# Reading a nanobody's interface with a phage protein, swap by swap

The starting design is a 119-residue nanobody, a single antibody domain that reaches its target with three loops, CDR1 to CDR3, and part of its framework. The target is a phage protein from Enterobacterales, possibly just one domain of it.

Target sequence: MGEIKTKRESRRLSSTLIDTGLELVAKRSEIEGVSKDTAKRHAAAIRGVVHALGGTRSRVIKPGSWVALYARSDSTSTVISNMKFAAVIFEWAGCQQYEDSKFYSDIAIAIRTALAVRG

Starting nanobody: QVQLVESGGGLVQAGGSLRLSCAASGSIGSILLMGWYRQAPGKQRELVATIDDDGVTYYADSVKGRFTISRDNAKNTVYLQMNSLKPEDTAVYYCRHYVLINNLVKQYWGQGTQVTVSS

This is the structural model for those sequences.
């Protein structure tokens, strides 16, 4: 697996998380053979949820931030769908040999925890 | 089981202030998000304000600058300070918590407290 970002940038990714997410979508599409149409949908999902969340590293790994996102949204089903796609991308990235693989795994865990809703 | 108890509602003149409190009790897991909603007669319930476990807040445009949400984590209590009240703020105010219990996000509502703003 190639490096997706420089080591210094990966530690301070909060302001560029959208760009990183989009690069991960493209890398996953290339490696796993995902169609361009599916990759466009995943890219849109990343833009939608990360933009609304603010993109800081400390916020994206906390389930409460993701709960706040869908709790305040006008279109809860769209936000939840976008969160599911984002979780797929970051979960995949957490299984790669990237320097920030633990960070990506932590994001996916936070999203899936927020989505594990009863009642 | 989590129970939410609101207090602090009442009748106030326009331009006045009220402070709502919502205390959580019972077997509480991690509180991910706390918030206030309101429902005016003949209207749908609307989000007023939220505060997450990092203290990051959100406000509806209609209350921004006049209302302040805050919390006391030691007491599992969320507050809504309502200043410069208007007749349009008249509603039943509901406390809502999102709580992580056994890796599931559960939602709890209080019974509501009436706020009436007279002109």
């Amino acid at each position: 697996m190639g490096e997706i970002k420089t080591k210094r940038e990966s530690r301070r990714l909060s302001s560029t998380l959208i760009d990183t997410g989009l690069e991960l979508v493209a890398k996953r599409s290339e490696i796993e053979g995902v169609s361009k149409d599916t990759a466009k949908r995943h890219a849109a999902a990343i833009r939608g949820v990360v933009h609304a969340l603010g993109g800081t590293r400390s916020r994206v790994i906390k389930p409460g931030s993701w709960v706040a996102l869908y709790a305040r949204s006008d279109s809860t089903s769209t936000v939840i769908s976008n969160m599911k796609f984002a979780a797929v991308i970051f979960e995949w990235a957490g299984c790669q040999q990237y320097e920030d693989s633990k960070f990506y795994s932590d994001i996916a865990i936070a999203i899936r925890t927020a989505l594990a809703v009863r009642g | 089981q989590v129970q939410l108890v609101e207090s602090g509602g009442g009748l106030v003149q326009a331009g006045g202030s009220l402070r709502l409190s919502c205390a959580a009790s019972g077997s509480i897991g991690s509180i991910l998000l706390m918030g206030w909603y309101r429902q005016a007669p003949g209207k749908q319930r609307e989000l007023v304000a939220t505060i997450d476990d990092d203290g990051v807040t959100y406000y509806a445009d209609s209350v921004k600058g006049r209302f302040t949400i805050s919390r006391d984590n030691a007491k599992n209590t969320v507050y809504l300070q309502m200043n410069s009240l208007k007749p349009e703020d008249t509603a039943v105010y509901y406390c809502r918590h999102y709580v992580l219990i056994n890796n599931l996000v559960k939602q709890y509502w209080g019974q509501g407290t009436q706020v009436t703003v007279s002109s």

Every structure and outcome here is a computer prediction, with nothing measured in a lab. Residues are numbered sequentially along each chain, not by an antibody scheme.

The binder sits across a helical stretch of the target. In CDR1, L32 rests on target G64, and L33 on target V67 and A68. In CDR2, D54 forms a salt bridge with target K62 and V56 meets target R59, while Y58 joins framework L47 against target R72.

In CDR3, Y98 covers target V67 and A71. The binder's L100, L104 and V105 follow the end of the target chain, from T113 to R118.

Each candidate is compared with the reference, the best design up to that point. All swaps are in the binder.

## Candidate 1: L33V

Is the L33V variant a weaker or stronger partner for the target?

Result: Stronger, the prediction says, and it becomes the reference.

Valine keeps leucine's contacts with target V67 and A68. Elsewhere, binder Y37 gains a hydrogen bond to the backbone of target A71, and binder Y98 reaches target Y70. The shorter side chain may let its neighbours settle closer to the helix.

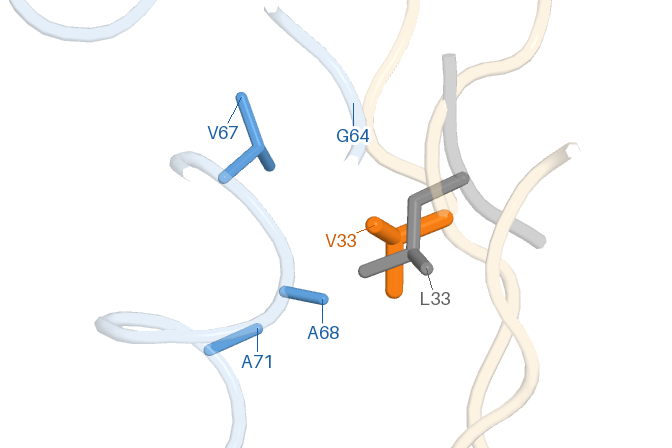
L33V beside target G64, V67, A68 and A71, with the old side chain gray, the new one orange and target residues blue. Here and below, any dashes link polar atoms that lie close in one sampled model; some don't hold up in repeat predictions, and the text doesn't count them.

## Candidate 2: L104I/K106Y

Would you expect L104I/K106Y to destabilise the complex?

Result: No, the complex is predicted to be more stable. Both swaps carry forward.

These CDR3 residues both stay against target R118, although I104 gives up target A116. Binder Q107 gains a backbone hydrogen bond with R118, while binder V105 leaves target A114. Trading a positive lysine for an aromatic ring plausibly suits the neighbouring arginine, but neither swap is tested alone.

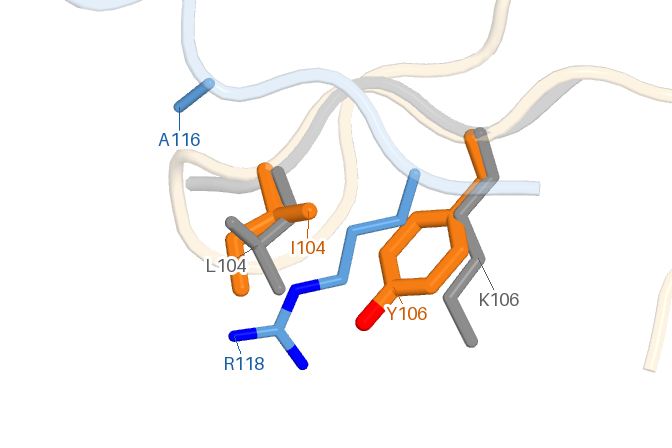
L104I/K106Y with target A116 and R118.

## Candidate 3: Y58S/Y98G

Does Y58S/Y98G improve on the reference's binding?

Result: No, predicted binding declines sharply.

Binder Y58 lies against target R72, and binder Y98 covers target V67, Y70 and A71. Without the two rings, the binder cannot be placed reliably, so its new contacts are unknown. Lost packing surface is a likely cause, though either swap could be responsible.

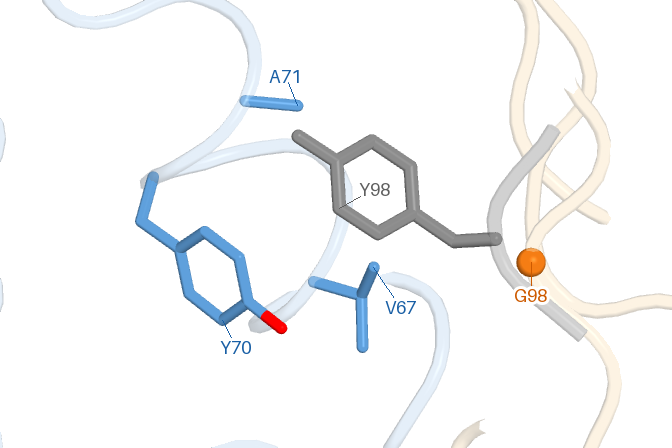
Y98G with target V67, Y70 and A71.

## Candidate 4: L32F/V105T

What is the expected binding outcome of L32F/V105T?

Result: Probably much weaker binding.

F32 keeps leucine's contacts with target P63 and G64 and extends to V67 and T113. T105 keeps its backbone hydrogen bonds and adds a bond to the backbone of target T113, but loses valine's contact with target V67. The ring may crowd the site, or threonine may be too polar for it. Extra contacts do not guarantee a better fit.

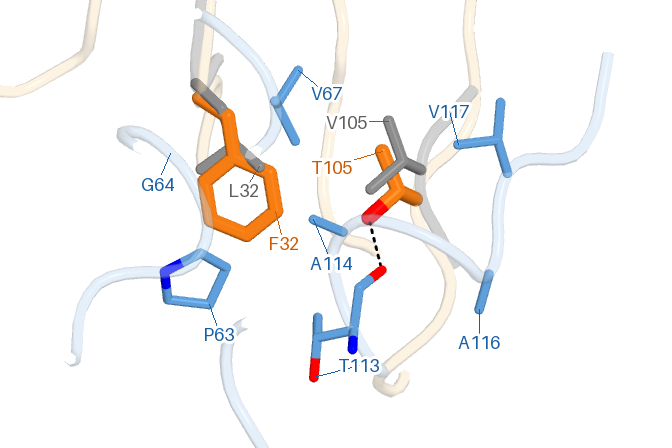
L32F/V105T with target P63, G64, V67, T113, A114, A116 and V117.

## Candidate 5: L100Y

Would L100Y strengthen the binder's grip?

Result: No, predicted binding stays roughly where it is, and so does the reference.

In CDR3, leucine only grazes target T113, whereas tyrosine sits firmly against it. Binder T50, Y98 and V105 also gain contacts. However, binder D54 and V56 lose packing against target K62 and R59, and V105 loses its backbone bond with target A116. The gains and losses may cancel.

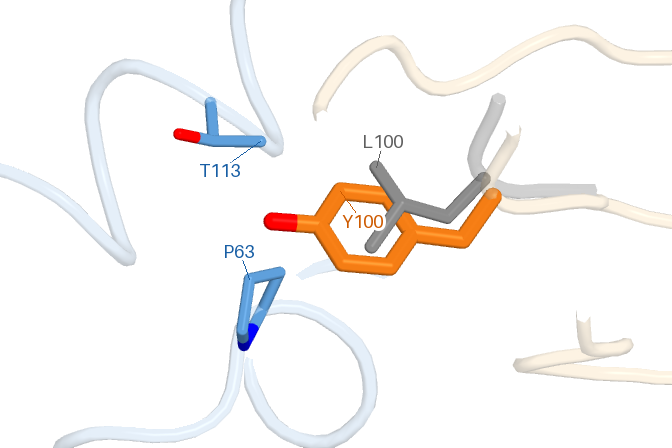
L100Y with target P63 and T113, the old binder laid onto the new pose.

## Candidate 6: V33A/I104D

Does V33A/I104D make a weaker or stronger partner?

Result: Weaker, according to the model.

A33 keeps target A68 but no longer reaches V67, and binder L32 loses target P63. D104 forms a salt bridge with target R118, and binder R96 forms one with target D74. Pairing charges can yield little when both must shed water, which may be why these bridges fail to compensate.

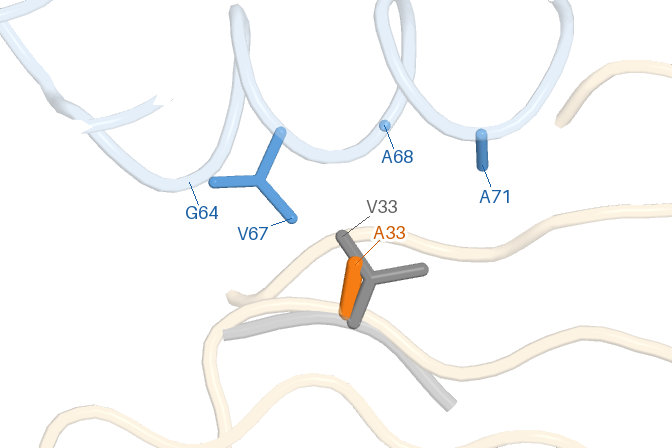
V33A with target G64, V67, A68 and A71.

## Candidate 7: V99I/Q107P

Should we expect V99I/Q107P to destabilise the complex?

Result: No, predicted stability is about the same. The swaps are not kept.

Binder position 99 has no lasting contact with the target as either residue. Proline at 107 lacks a backbone NH, and glutamine's backbone bond with target R118 disappears. It still touches target V117 and adds G119, which may offset the loss.

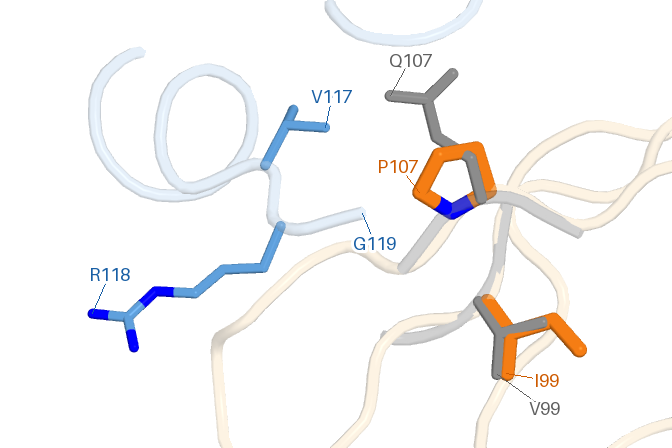
V99I/Q107P with target V117, R118 and G119.

## Candidate 8: Y98F/N103T

Compared with the reference, does Y98F/N103T bind better?

Result: Yes, predicted binding improves, making this the new reference.

F98 keeps target V67, Y70 and A71 and adds V117. Dropping the hydroxyl plausibly suits this hydrophobic patch. T103 brushes target T113, much as asparagine brushes T113 and A116. Binder R45 also gains a salt bridge with target D74, while binder V105 loses its backbone bond with target A116. The contacts point toward F98, but the pair shares the credit.

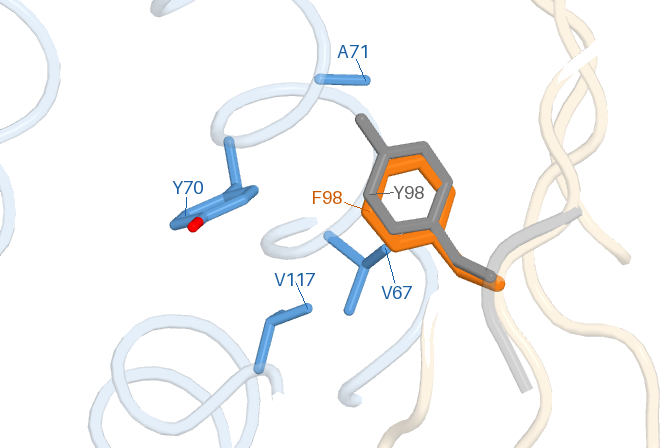
Y98F with target V67, Y70, A71 and V117.

## Candidate 9: L32E/F98K

What should we expect from L32E/F98K?

Result: Probably a large loss of binding.

The model finds no dependable placement for this variant. In the reference, L32 covers target P63 and G64, and F98 fills the patch around target V67. Both swaps put a charge where the contacts are nonpolar, and burying unpaired charges is usually costly.

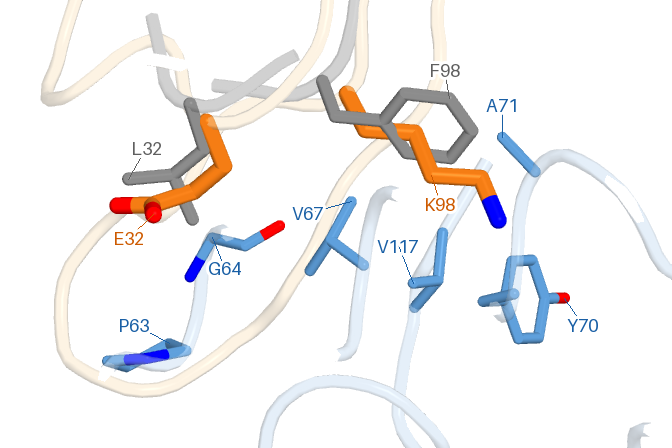
L32E/F98K laid onto the earlier design's pose, with target P63, G64, V67, Y70, A71 and V117.

## Candidate 10: D52N/I104V

Would D52N/I104V tighten the grip?

Result: No, the modelled grip is about level, and the reference stands.

In CDR2, D52 forms a salt bridge with target R59, while neutral N52 merely skims target G64, S65 and A68. The bridges from binder D54 to target R59 and binder R45 to target D74 also go. V104 keeps target R118, and binder V33 adds target G64. The lost bridges seem dispensable here.

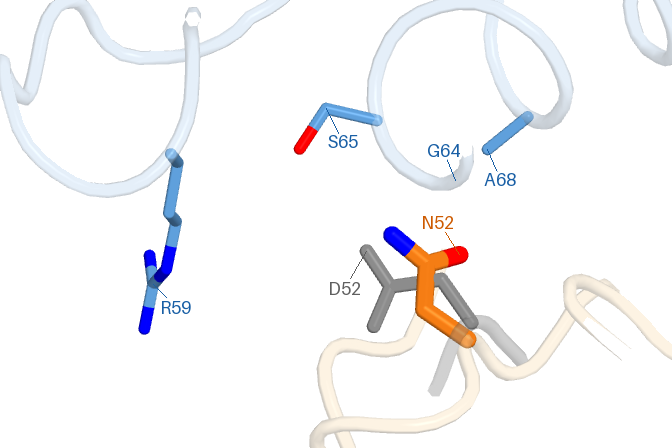
D52N with target R59, G64, S65 and A68.

## Candidate 11: V33A/D54S

Is V33A/D54S a weaker or stronger partner?

Result: Apparently neither, in the prediction, so it is set aside.

This time A33 reaches both target V67 and A68, as valine does. S54 replaces salt bridges to target R59 and K62 with a hydrogen bond to K62, and binder R45 loses target D74. Alanine can evidently serve at 33, hinting that I104D contributes to the decline in candidate 6.

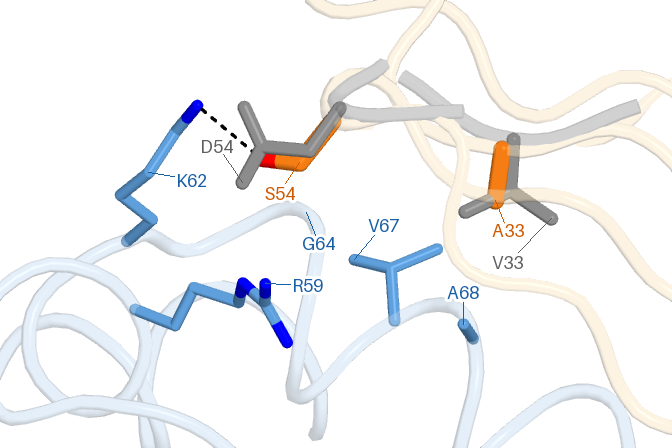
V33A/D54S with target R59, K62, G64, V67 and A68.

## Candidate 12: V33Y

Would you expect V33Y to destabilise the complex?

Result: Yes, the model points to a less stable complex.

Tyrosine keeps target V67 and A68 and extends to A71, while binder T50 and V56 gain hydrogen bonds to target R72. But binder V56 leaves target R59, binder V105 trades target V67 for T113, and binder R45 loses its bridge. The ring probably displaces its neighbours, consistent with valine outdoing the larger leucine.

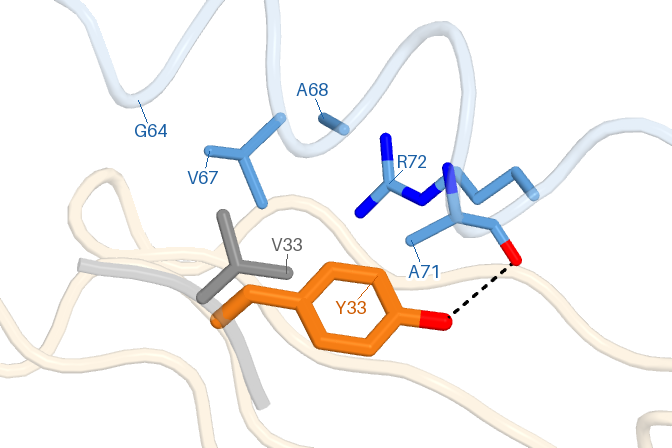
V33Y with target G64, V67, A68, A71 and R72.

## Candidate 13: D52I/R96S

Does D52I/R96S bind better than the reference?

Result: No, computed binding falls a long way.

I52 loses the bridge to target R59, and S96, in CDR3, loses the one to target D74. Binder R45 also leaves D74, binder Y37 loses its bond to target A71, and binder F98 loses target V117, with a few gains elsewhere. Since D52N is tolerated in candidate 10, suspicion falls on losing R96 or on making position 52 hydrophobic.

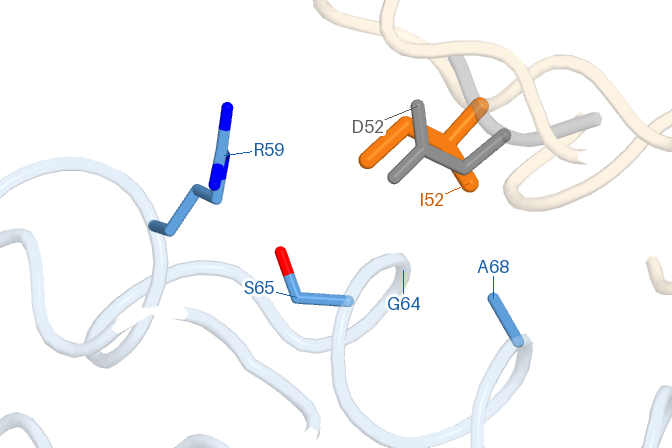
D52I with target R59, G64, S65 and A68.

## Candidate 14: R96N/F98L

What is the likely outcome of R96N/F98L?

Result: Binding is predicted to be greatly diminished.

No trustworthy arrangement of the complex emerges. Asparagine cannot reproduce R96's salt bridge with target D74, and leucine lacks the flat ring that spans target V67, Y70, A71 and V117. Either loss might unsettle CDR3.

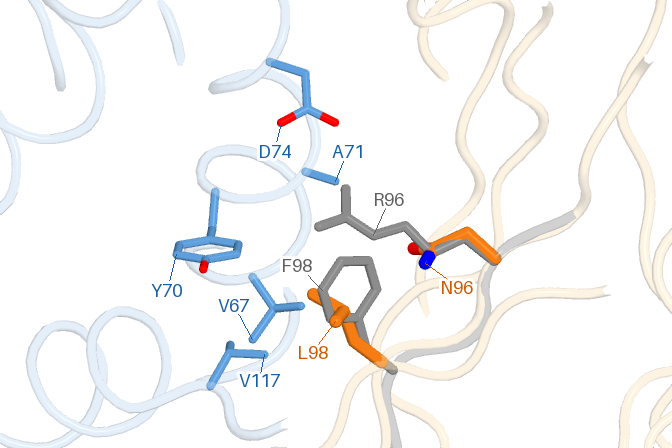
R96N/F98L laid onto the earlier design's pose, with target V67, Y70, A71, D74 and V117.

## Candidate 15: V33S/D52Y

Would V33S/D52Y give the binder a firmer hold?

Result: No, the predicted hold is far weaker.

The binder's position is too uncertain to read contacts from. Serine puts a hydroxyl where valine meets target V67 and A68, and tyrosine replaces the small acid paired with target R59. Polarity at 33 or bulk at 52 could explain the drop.

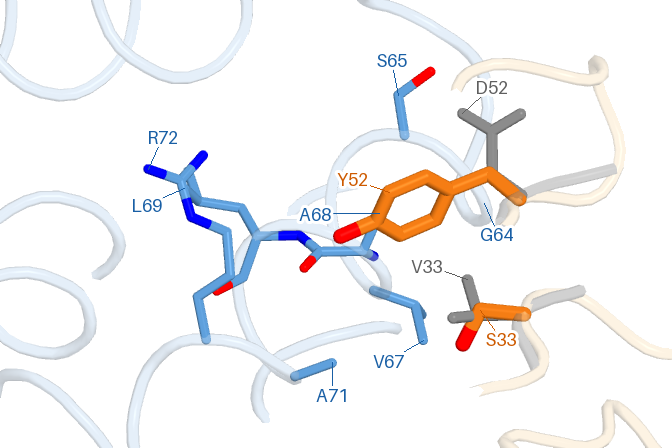
V33S/D52Y laid onto the earlier design's pose, with target G64, S65, V67, A68, L69, A71 and R72.

## Candidate 16: F98W/I104V

Is F98W/I104V the weaker or stronger partner?

Result: Weaker, it appears from the model.

Despite its size, W98 touches less of the patch, keeping target V67 and A71 but losing Y70 and V117. V104 stays against target R118. Binder V105 regains its backbone bond with target A116, and binder R45 loses its bridge. I104V also appears in the neutral candidate 10, so tryptophan is the likelier cause.

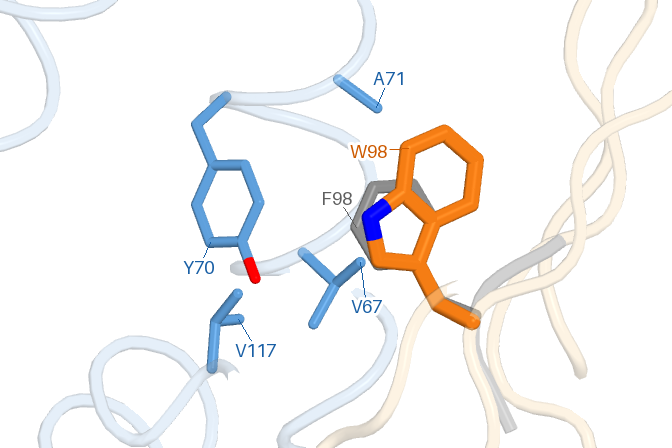
F98W with target V67, Y70, A71 and V117.

## Candidate 17: D53E/F98W

Is D53E/F98W likely to destabilise the complex?

Result: Yes, predicted stability goes down.

In CDR2, D53 grazes target G64, and E53 adds only a faint contact with target K62. W98 again loses target Y70 and V117, with the same changes at binder V105 and R45. The repeat suggests that tryptophan fits this patch poorly.

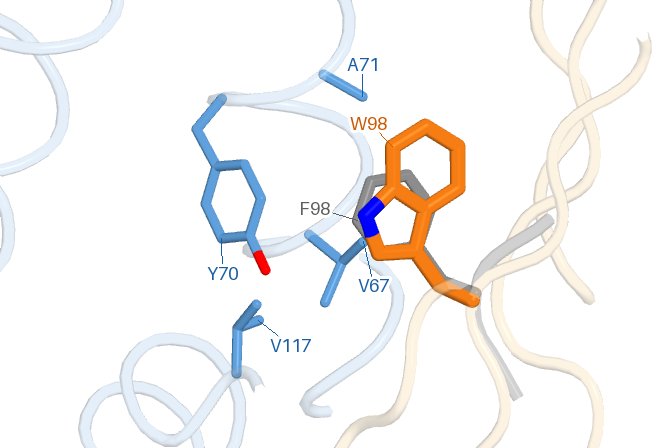
F98W, here from the D53E/F98W variant, with target V67, Y70, A71 and V117.

## Candidate 18: F98Y/Y106T

Does F98Y/Y106T improve binding over the reference?

Result: No, modelled binding declines.

Y98 loses target V117, and T106 keeps only a glancing contact with target R118. Binder Q107 loses its bond to target G119 and binder R45 its bridge, although binder L100 and V105 gain contacts. The outcome fits a preference for phenylalanine at 98 and a ring at 106, without separating the two.

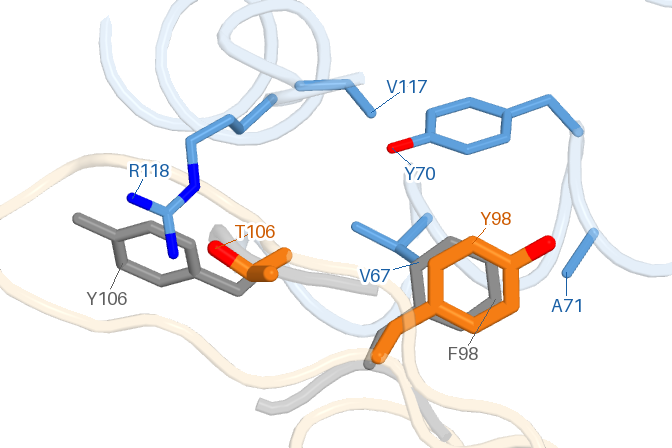
F98Y/Y106T with target V67, Y70, A71, V117 and R118.

## The best design

Candidate 8 is the best overall, carrying L33V/Y98F/N103T/L104I/K106Y. It is predicted to bind far better than the starting design, and its interface is modelled with confidence.

Final nanobody: QVQLVESGGGLVQAGGSLRLSCAASGSIGSILVMGWYRQAPGKQRELVATIDDDGVTYYADSVKGRFTISRDNAKNTVYLQMNSLKPEDTAVYYCRHFVLINTIVYQYWGQGTQVTVSS

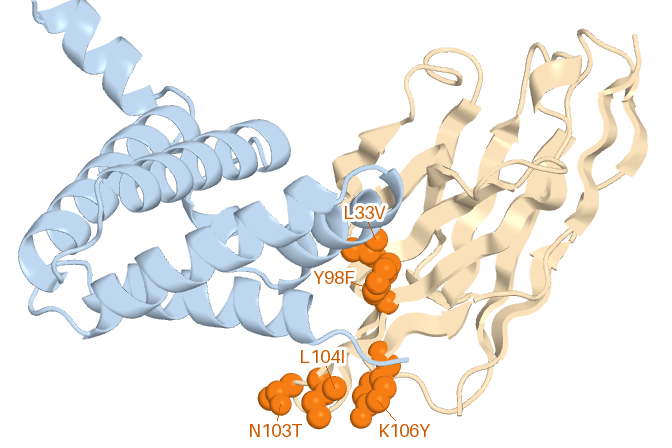
The whole final complex, with the target pale blue, the binder pale orange and side chains that differ from the start as orange spheres.

## What this target wants

The predictions favor a close hydrophobic fit around target V67, A68, Y70, A71 and V117. The binder supplies it with a small nonpolar residue at 33, preferably valine, and phenylalanine at 98, supported by L32 and V105. Tyrosine is workable at 98, but every variant with tryptophan, leucine, lysine or glycine there fares worse, always alongside a second swap.

At target R118, the predictions favor isoleucine or valine at binder 104 and tyrosine at 106, with the CDR3 backbone hydrogen bonding to the target's tail. Binder L47 and Y58 cover target R72, and Y37 bonds to the backbone of target A71.

Among the binder's charges, R96 opposite target D74 looks most worth keeping, although it is never changed alone. D52 and D54, facing target R59 and K62, each tolerate a small polar replacement in the pairs tried, and R45's bridge can vanish without a predicted penalty.

The predictions argue against bulk at binder 33 and, less certainly, against large or hydrophobic residues at 52 and polar or charged ones in the hydrophobic centre. They favor side chains that fit the space over those that simply add contacts.